# Mutating a nanobody against a HicB antitoxin

The surface this nanobody covers is a patch of strands, edged by helix and loop residues and by a tail that runs from hydrophobic to acidic. It belongs to a HicB family antitoxin from a bacterial type II toxin-antitoxin system.

Target sequence: MPWNYRVIEDKGKFRIHEVYYNDAGEITAISEDPIAPEGETLEELKDALEYYFAALKRPVLKKDEIKFASMIEDD

Starting nanobody: EVQLVESGGGLVQAGGSLRLFCAASGFTISDYYMAWLRQAPGKRREWVALIDEDGRIDYAKSVKDRFTISRDNAKNTVSLQMNSLKPEDTAIYFCAKIPKEGNINLLSWGQGTQVTVSS

In silico complex, binder last:
Amino acid sequence: MPWNYRVIEDKGKFRIHEVYYNDAGEITAISEDPIAPEGETLEELKDALEYYFAALKRPVLKKDEIKFASMIEDD
Amino acid sequence: EVQLVESGGGLVQAGGSLRLFCAASGFTISDYYMAWLRQAPGKRREWVALIDEDGRIDYAKSVKDRFTISRDNAKNTVSLQMNSLKPEDTAIYFCAKIPKEGNINLLSWGQGTQVTVSS
């Protein structure tokens, strides 16, 4: 299952979470906690920040309005 | 308190096998999606295997036919049997749950167990 970073709006605050998708591109899950950028080296941290900037360019998701698709498809 | 504790990691030679275990406490695994994730150094976390509450299973393409997820509802544990291991399987492996809270699929994971596959 692919995932990316997205901005989640919850209770008036905006935080970055991992957002997971099925093969059809539908959202199946989000990380419970917000994800801070990190890396084992400064260069890895810089690379991580590029993904966070990409998240800001995508539409904001309101946590209680997200429609979750099934994580495992039926027949 | 909800807790996921992974074990069974270690160093193994390519072509070898390893079995991971995940002990769950504070919740009943049969009511949840359970999963294994992994994260190699310098790479993004990725899905490995998923099992739903009805026992339906999905695998990442890179591990299909080599890895087997299973669960033991009586012991409240999830396992990952890993066969034909490759150096690219080297990663920290995380046990994960997806509890539904008010129809929100919230993913959380444990602290992980290291698997190192030498060439």
């Amino acid at each position: 299952m692919p995932w990316n970073y997205r901005v989640i709006e919850d209770k008036g605050k905006f935080r970055i979470h991992e957002v997971y998708y099925n093969d059809a591109g539908e959202i199946t899950a989000i990380s419970e906690d917000p994800i801070a950028p990190e890396g084992e080296t400064l260069e890895e941290l810089k690379d991580a920040l590029e993904y966070y900037f990409a998240a800001l360019k995508r539409p904001v998701l309101k946590k209680d309005e997200i429609k979750f698709a099934s994580m495992i498809e039926d027949d | 308190e909800v807790q996921l504790v992974e074990s069974g990691g270690g160093l193994v030679q390519a072509g070898g096998s390893l079995r991971l275990f995940c002990a769950a406490s504070g919740f009943t695994i049969s009511d949840y999606y359970m999963a294994w994730l992994r994260q190699a150094p310098g790479k993004r976390r990725e899905w490995v295997a998923l099992i739903d509450e009805d026992g339906r299973i999905d695998y990442a393409k890179s591990v299909k036919d080599r890895f087997t997820i299973s669960r033991d509802n009586a012991k409240n544990t999830v396992s990952l049997q890993m066969n034909s291991l490759k150096p690219e399987d080297t990663a920290i492996y995380f046990c994960a749950k997806i509890p539904k809270e008010g129809n929100i699929n919230l993913l959380s994971w444990g602290q992980g167990t290291q698997v190192t596959v030498s060439s």

All structures and binding effects here are computed rather than measured, and may be mistaken. Numbering is sequential along each chain, with no antibody scheme.

In the starting model, the nanobody's third binding loop, CDR3, pairs backbone to backbone with the target's Ile30 and Glu32. CDR1 and CDR2 meet the target's tail around Met71 and Ile72, while the framework reaches target Trp3, Glu18 and Tyr20. Each candidate mutates the best design so far, and is carried forward only if it improves on it.

1. Does changing Tyr33 to Asp and Arg56 to Lys cost us any binding? Yes, predicted binding falls. Tyr33 rests on the target's Met71, while Arg56 lies against target Ile72 and forms a salt bridge with Asp74. The mutant cannot be placed reliably, so its contacts are unknown and neither mutation can be singled out.

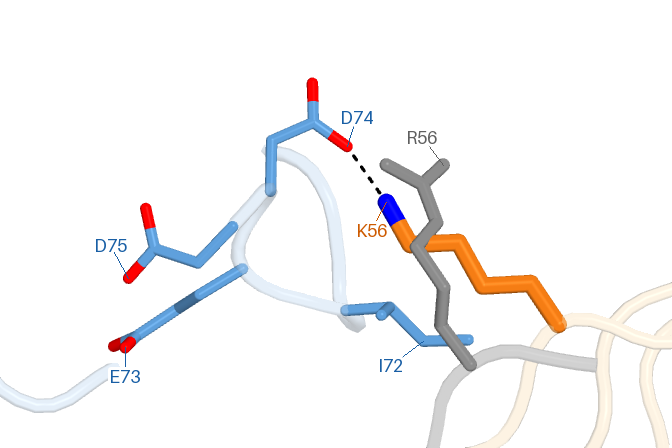
Arg56 to Lys, with the old side chain gray, the new one orange, and target Ile72, Glu73, Asp74 and Asp75 blue. Only one of the repeated predictions is pictured each time, with dashes for its possible hydrogen bonds; only those that persist from model to model count as bonds in the text.

2. What is the expected outcome of Ile104 to Tyr and Leu107 to Asp? Probably much weaker binding. These CDR3 residues make hydrophobic contacts, Ile104 with the target's Lys63 and Phe68, and Leu107 with its Tyr20. No dependable structure emerges, but burying a charge at 107 could be costly, and a ring at 104 may not fit.

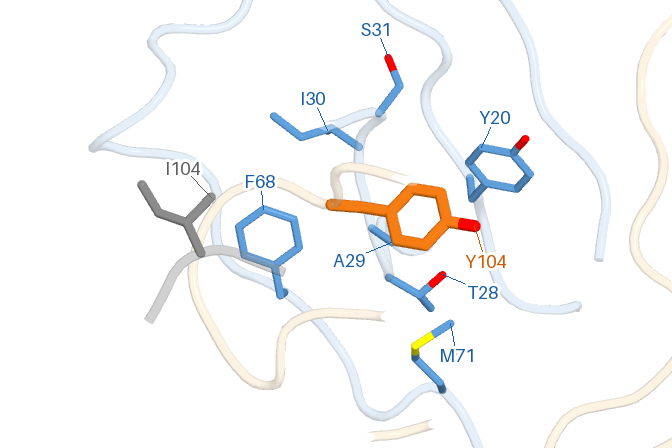
Ile104 to Tyr, overlaid on the earlier design's pose, near target Ala29, Ile30 and Phe68.

3. Suppose we change Ile51 to Tyr and Leu106 to Ile: is binding predicted to drop? Yes, it is. Ile51 has no lasting contact with the target, whereas Leu106 sits against target Ile30 and Glu32. The new arrangement is uncertain; branching near the backbone may suit 106 poorly, or tyrosine may disturb CDR2.

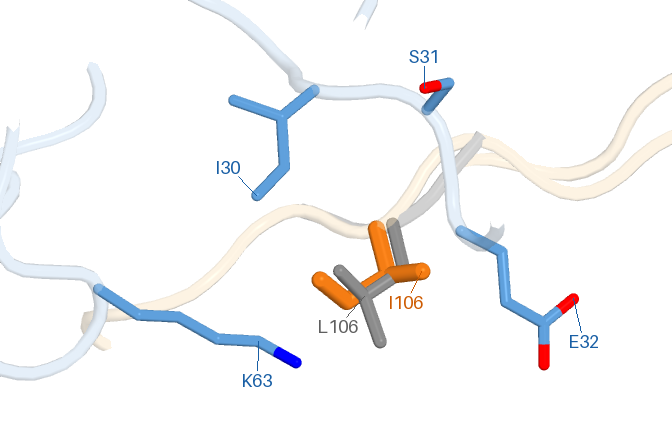
Leu106 to Ile beside target Ile30, Ser31, Glu32 and Lys63.

4. Do Tyr33 to Asp and Ile104 to Thr compromise binding relative to the best design so far? Yes, the prediction is worse. Smaller, more polar side chains replace those touching the target's Met71, Lys63 and Phe68. Without a trustworthy model of the mutant, the contacts do not explain the loss.

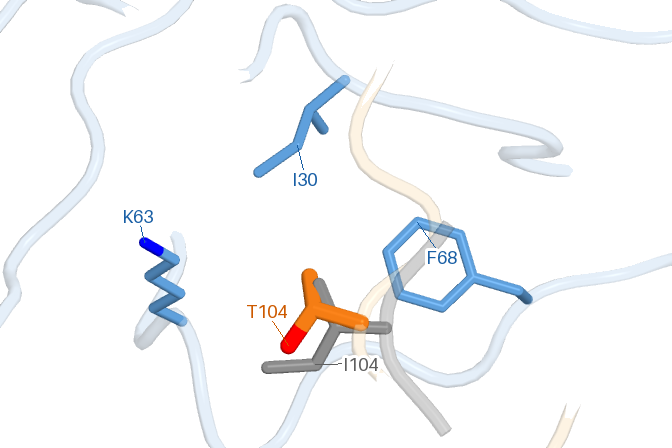
Ile104 to Thr with target Ile30, Lys63 and Phe68.

5. Is there a binding cost to Tyr33 to Leu and Asn103 to Phe? Yes, computed binding weakens. Tyr33 leans on the target's Met71, and Asn103 only grazes its Phe68. Hydrophobic replacements look like a match for such neighbors, but the complex is too uncertain to show why the pair falls short.

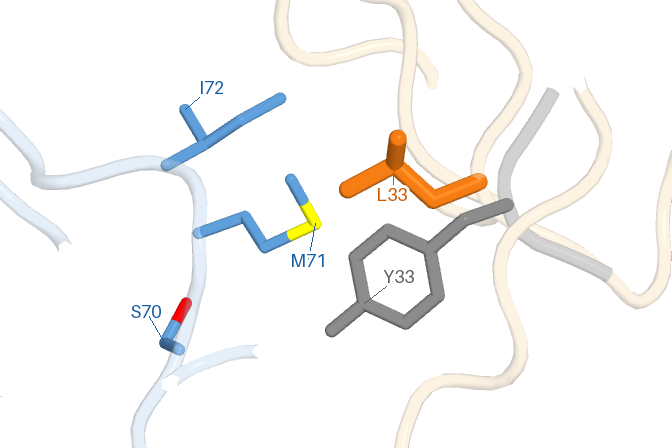
Tyr33 to Leu near target Ser70, Met71 and Ile72.

6. What should we expect from Ile104 to Val and Asn105 to Ala? Probably about the same binding. Val104 keeps the target's Phe68 but no longer reaches its Lys63. Ala105 gives up a hydrogen bond to the backbone of target Thr28, yet still touches Ala29 and Phe68 and pairs with the backbone of Ile30. The lost contacts appear dispensable, though neither mutation is kept.

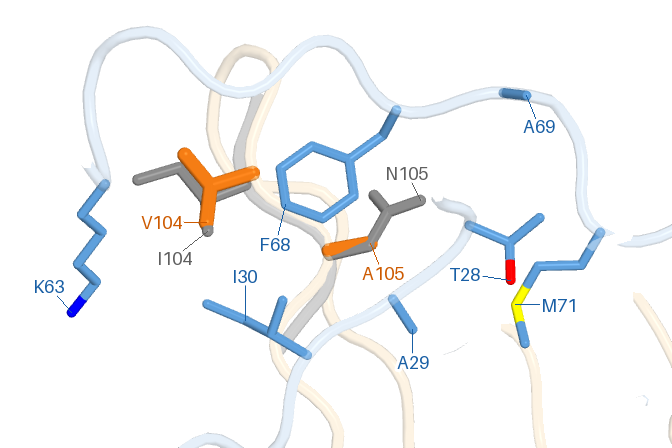
Asn105 to Ala and Ile104 to Val among target Thr28, Ala29, Ile30, Lys63 and Phe68.

7. If Leu50 to Glu and Ser108 to Asp are introduced, is binding predicted to drop? Yes, sharply. Leu50 nestles against the target's Met71 and Ile72, and Ser108 hydrogen bonds to its Glu32. The mutant has no clear placement, but both acids are plausible liabilities: one would face hydrophobic side chains, the other a like charge.

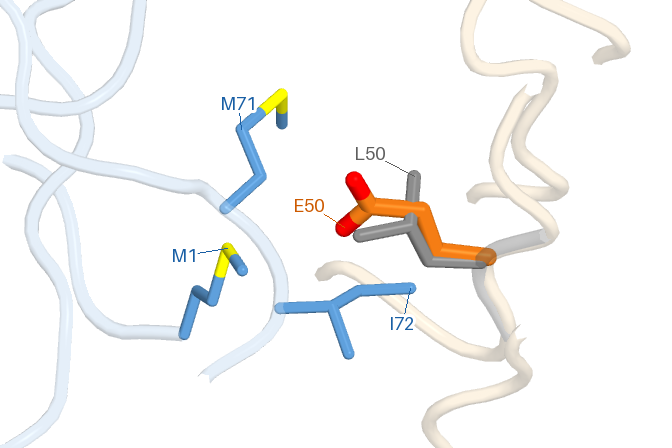
Leu50 to Glu, overlaid on the earlier design's pose, with target Met1, Met71 and Ile72.

8. Do Leu50 to Asp and Arg56 to His compromise binding? Yes, predicted binding is far worse. Position 50 again brings an acid toward the target's Met71 and Ile72, and the mostly neutral histidine is unlikely to preserve the salt bridge to target Asp74. Both explanations are inferences, since the new contacts cannot be established.

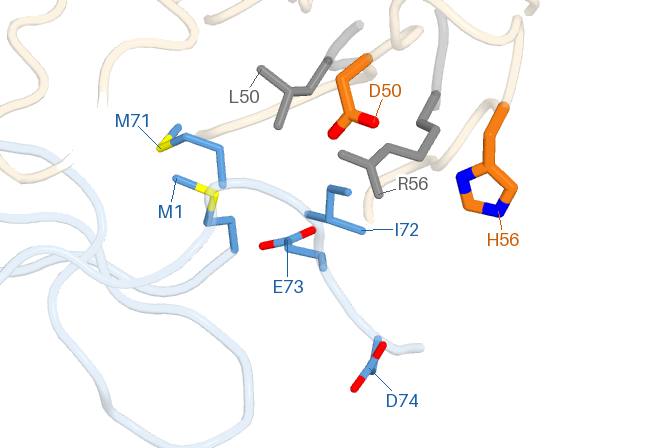
Leu50 to Asp and Arg56 to His near target Met71, Ile72 and Asp74.

9. Do we give up any binding with Ile51 to Phe and Asp52 to Tyr? Yes, a loss is predicted. Of the original pair, only Asp52 steadily touches the target, at Ile72. Adjacent aromatic rings might crowd or reshape CDR2, although there is no reliable structure to confirm it.

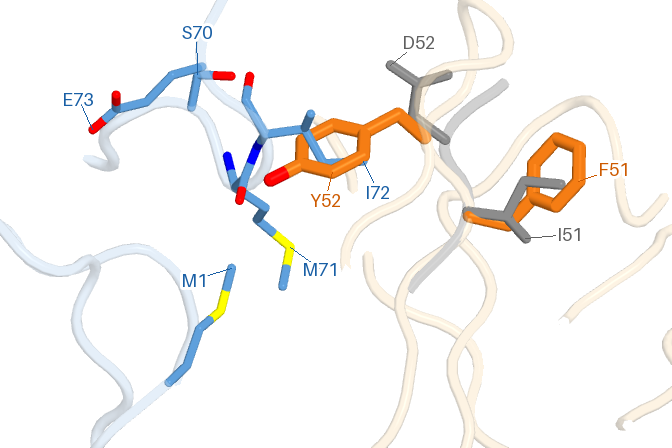
Asp52 to Tyr and Ile51 to Phe, overlaid on the earlier design's pose, near target Met71 and Ile72.

10. What is the likely result of Leu50 to Gly, Leu106 to Thr, Leu107 to Val and Ser108 to Asp? Probably greatly diminished binding. The leucines cover the target's Met71, Ile72, Ile30, Glu32 and Tyr20. The model settles on no convincing arrangement; trimming all three presumably removes hydrophobic contact, and Asp108 may repel target Glu32.

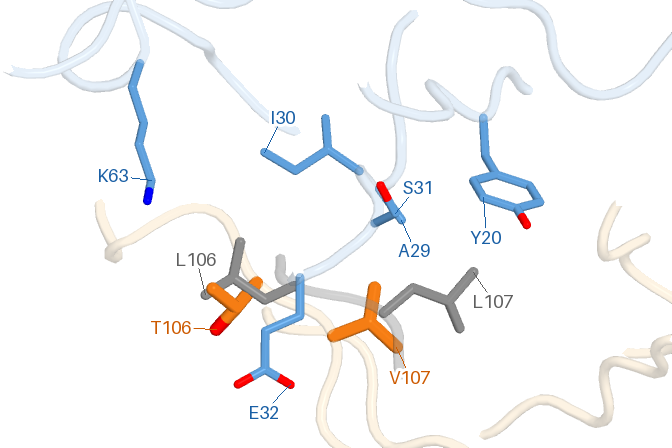
Leu107 to Val and Leu106 to Thr with target Tyr20, Ile30, Glu32 and Lys63.

11. Given Asp52 to Asn, Ile57 to Thr, Ile104 to Thr and Leu107 to Ile, is binding predicted to drop? No, it should stay about level. Asn52 still touches the target's Ile72, and Thr57 still skims it. Thr104 holds target Phe68 but loses Lys63, while Ile107 keeps leucine's contacts and adds target Ala29. Small gains and losses may cancel, and the starting design stays.

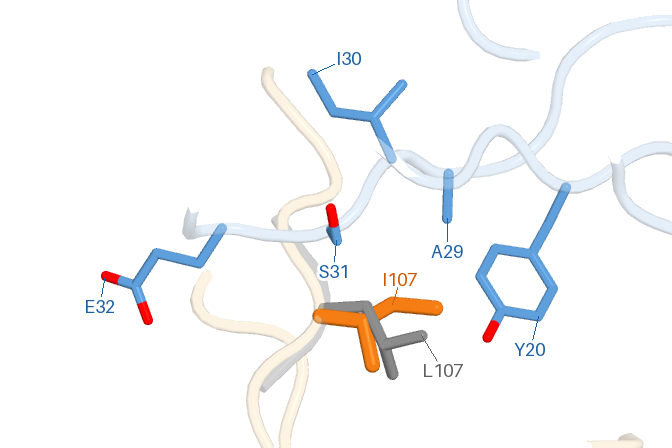
Leu107 to Ile beside target Tyr20, Ala29, Ile30 and Glu32.

12. Would Ile57 to Phe and Ile98 to Tyr compromise binding? Yes, the computed result is worse. Ile57 just brushes the target's Ile72, and Ile98 presses against its Met71. The larger rings may be hard to accommodate beside this tail, but their positions remain unresolved.

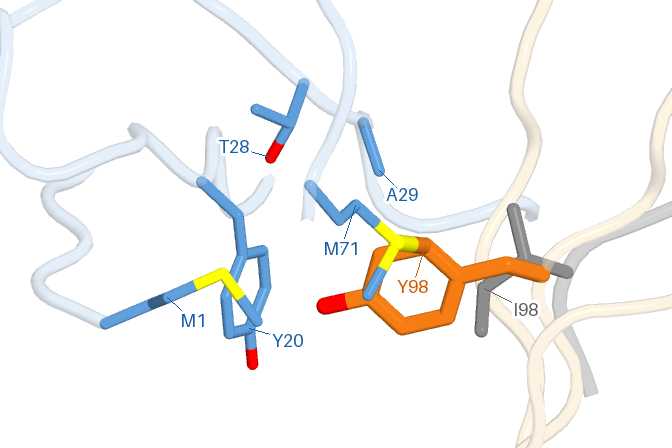
Ile98 to Tyr near target Met1, Tyr20, Ala29 and Met71.

13. Do Tyr33 to Asp, Glu101 to Arg, Leu106 to Tyr and Leu107 to Ile cost us anything? No, predicted binding improves. Arg101 forms a salt bridge with the target's Glu32, where Glu101 had no steady partner. Tyr106 retains target Ile30 and Glu32 and reaches Lys63 with a hydrogen bond, and Ile107 again adds target Ala29. Asp33 nearly lets go of target Met71. Other contacts shift too: the nanobody's Trp47 leaves target Tyr20 and Met71, while its Asp58 meets target Ile72. The CDR3 gains plausibly outweigh the losses, though no single mutation can take the credit. All four are carried forward.

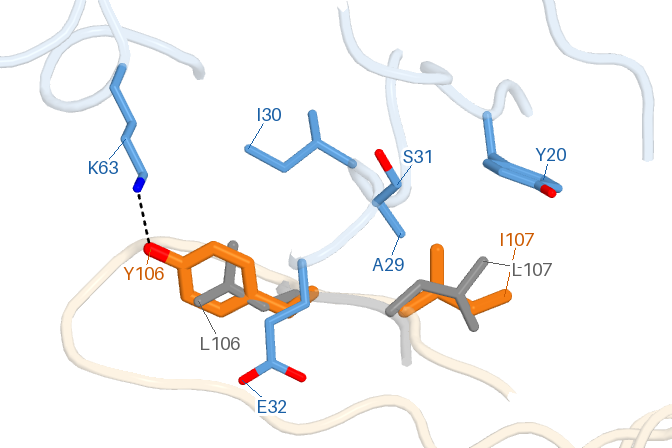
Leu107 to Ile and Leu106 to Tyr with target Tyr20, Ala29, Ile30, Glu32 and Lys63.

14. What is the expected outcome of Arg101 to Asn, Asn105 to Ile, Tyr106 to Val and Ile107 to Tyr? Probably far weaker binding. These mutations remove the side chains bonding to the target's Glu32, Thr28 and Lys63, and put a bulky ring where Ile107 fits against target Tyr20 and Ala29. Lost bonds and crowding could both contribute, but the new interface cannot be modelled with confidence.

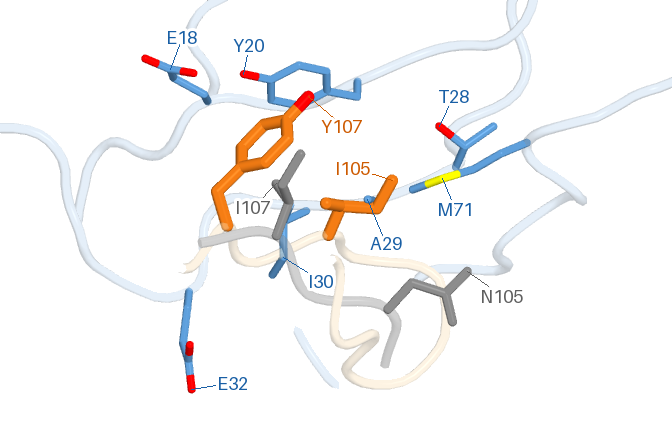
Asn105 to Ile and Ile107 to Tyr, overlaid on the earlier design's pose, near target Tyr20, Thr28, Ala29 and Ile30.

15. Assuming Tyr32 to Leu is made alone, is binding predicted to drop? No, it is predicted to rise substantially. Neither side chain at this CDR1 position stays in contact with the target. Elsewhere, the nanobody's Lys97 gains a salt bridge to target Glu32, and its Trp109 loses touch with target Ser31. Leucine may help the loops settle differently, but direct contacts do not explain so large a gain. Leu32 is kept.

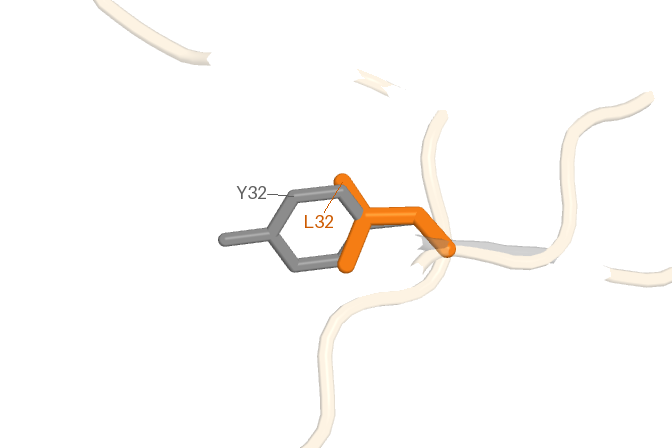
Tyr32 to Leu, with no target residue close enough to draw.

16. Do Pro99 to Ser and Gly102 to Asp compromise the best design so far? No, they are a predicted improvement. Neither position has a steady target contact before or after, so the interface offers no explanation. Replacing rigid proline and flexible glycine could change the shapes CDR3 prefers. Both mutations are kept.

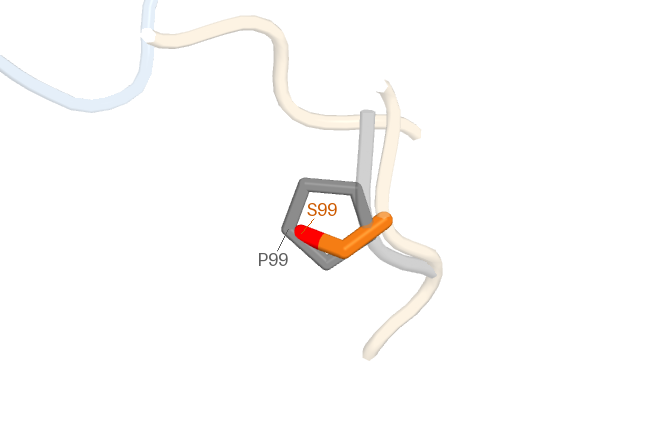
Pro99 to Ser, with no target residue near enough to show.

17. Does changing Asn105 to Gln and Ile107 to Asp cost us binding? Yes, the predicted loss is large. Gln105 keeps asparagine's contacts and adds a hydrogen bond to the backbone of target Ala69. Asp107 preserves the backbone pairing and gains a hydrogen bond to target Tyr20, but loses Ala29. The likely lesson is that extra hydrogen bonds do not repay stripping water from a charge in a hydrophobic site.

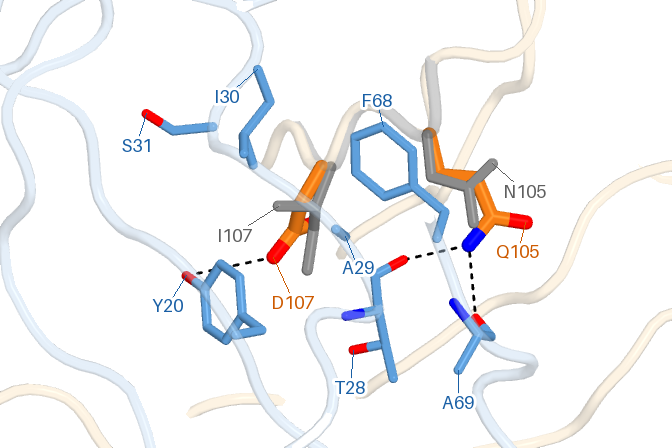
Asn105 to Gln and Ile107 to Asp among target Tyr20, Thr28, Ala29, Phe68 and Ala69.

18. What should we expect from Arg56 to Lys, Arg101 to Glu, Asn103 to Gly and Ile107 to Pro? Probably a steep fall in binding. Pro107 still touches the target's Tyr20 and Ala29, but its backbone bonds to target Ile30 and Glu32 vanish. Proline has no amide hydrogen to donate, making it a strong suspect. Lys56 also loses the salt bridge to target Asp74, and Glu101 puts a like charge near target Glu32, which loses its hydrogen bond from the nanobody's Ser108. Gly103, like asparagine, only grazes target Phe68.

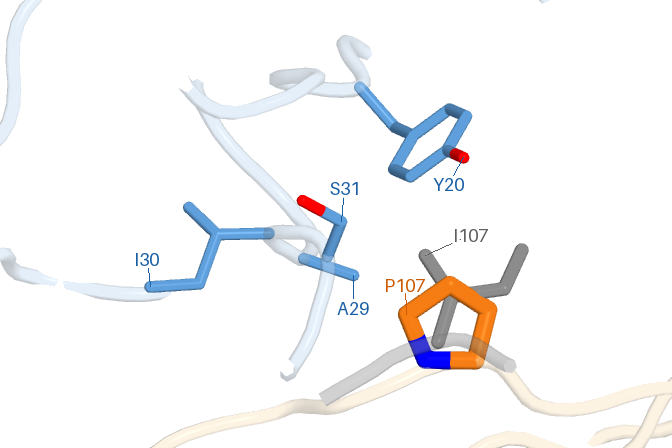
Ile107 to Pro beside target Tyr20, Ala29, Ile30 and Ser31.

19. If Arg101 to Glu is introduced alone, is binding predicted to drop? No, it is predicted to stay roughly level. The salt bridge to the target's Glu32 disappears, and Glu101 finds no lasting partner. That bridge apparently adds little here, which suggests that other mutations drive the results of candidates 13 and 18. Arg101 stays.

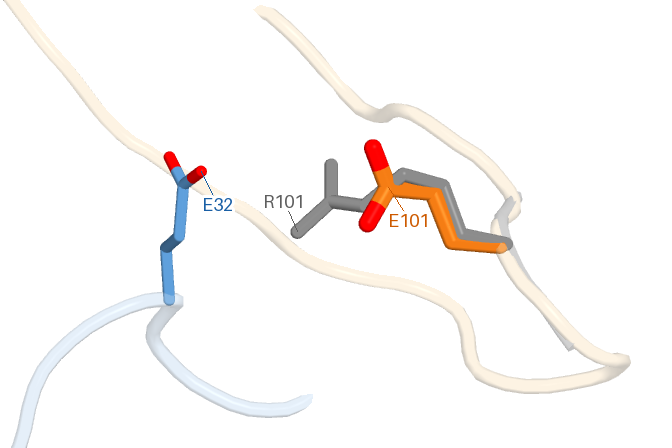
Arg101 to Glu with target Glu32.

The best design overall is candidate 16, predicted to bind far better than the start, with a confidently modelled interface. It carries Tyr32 to Leu, Tyr33 to Asp, Pro99 to Ser, Glu101 to Arg, Gly102 to Asp, Leu106 to Tyr and Leu107 to Ile.

Final nanobody: EVQLVESGGGLVQAGGSLRLFCAASGFTISDLDMAWLRQAPGKRREWVALIDEDGRIDYAKSVKDRFTISRDNAKNTVSLQMNSLKPEDTAIYFCAKISKRDNINYISWGQGTQVTVSS

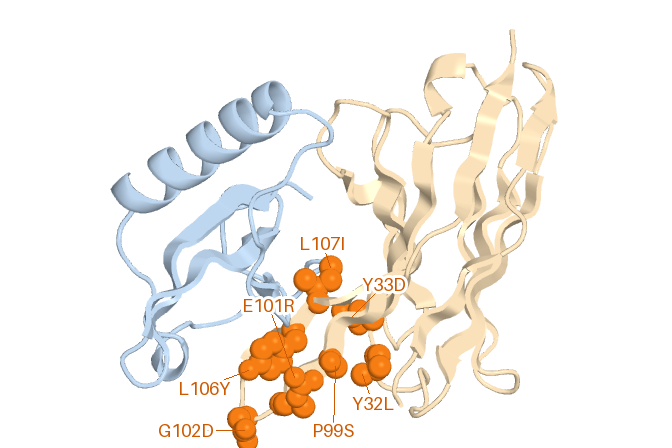
The whole final complex, with the target pale blue, the nanobody pale orange, and side chains that differ from the start as orange spheres.

For this target, the predictions favor a CDR3 whose backbone at 105 and 107 pairs with the target's Ile30 and Glu32. Position 107 suits leucine or isoleucine against target Tyr20, tyrosine at 106 can reach target Lys63, and serine at 108 offers target Glu32 a neutral partner. Leu50 and Ile98 give the target's tail hydrophobic cover, with Arg56 meeting its acidic end. The framework's Arg44, Arg45, Trp47 and Trp109 complete the modelled interface, though none is tested by mutation. Away from direct contact, the predictions favor Leu32 and the pairing of Ser99 with Asp102.

Smaller side chains can be tolerated at 104 and 105, and the charge at 101 seems to matter little. The things to avoid, judging from combined mutations, are acids at 50, 107 or 108, proline at 107, and new aromatic rings in CDR2 or at 98, 103, 104 or 107.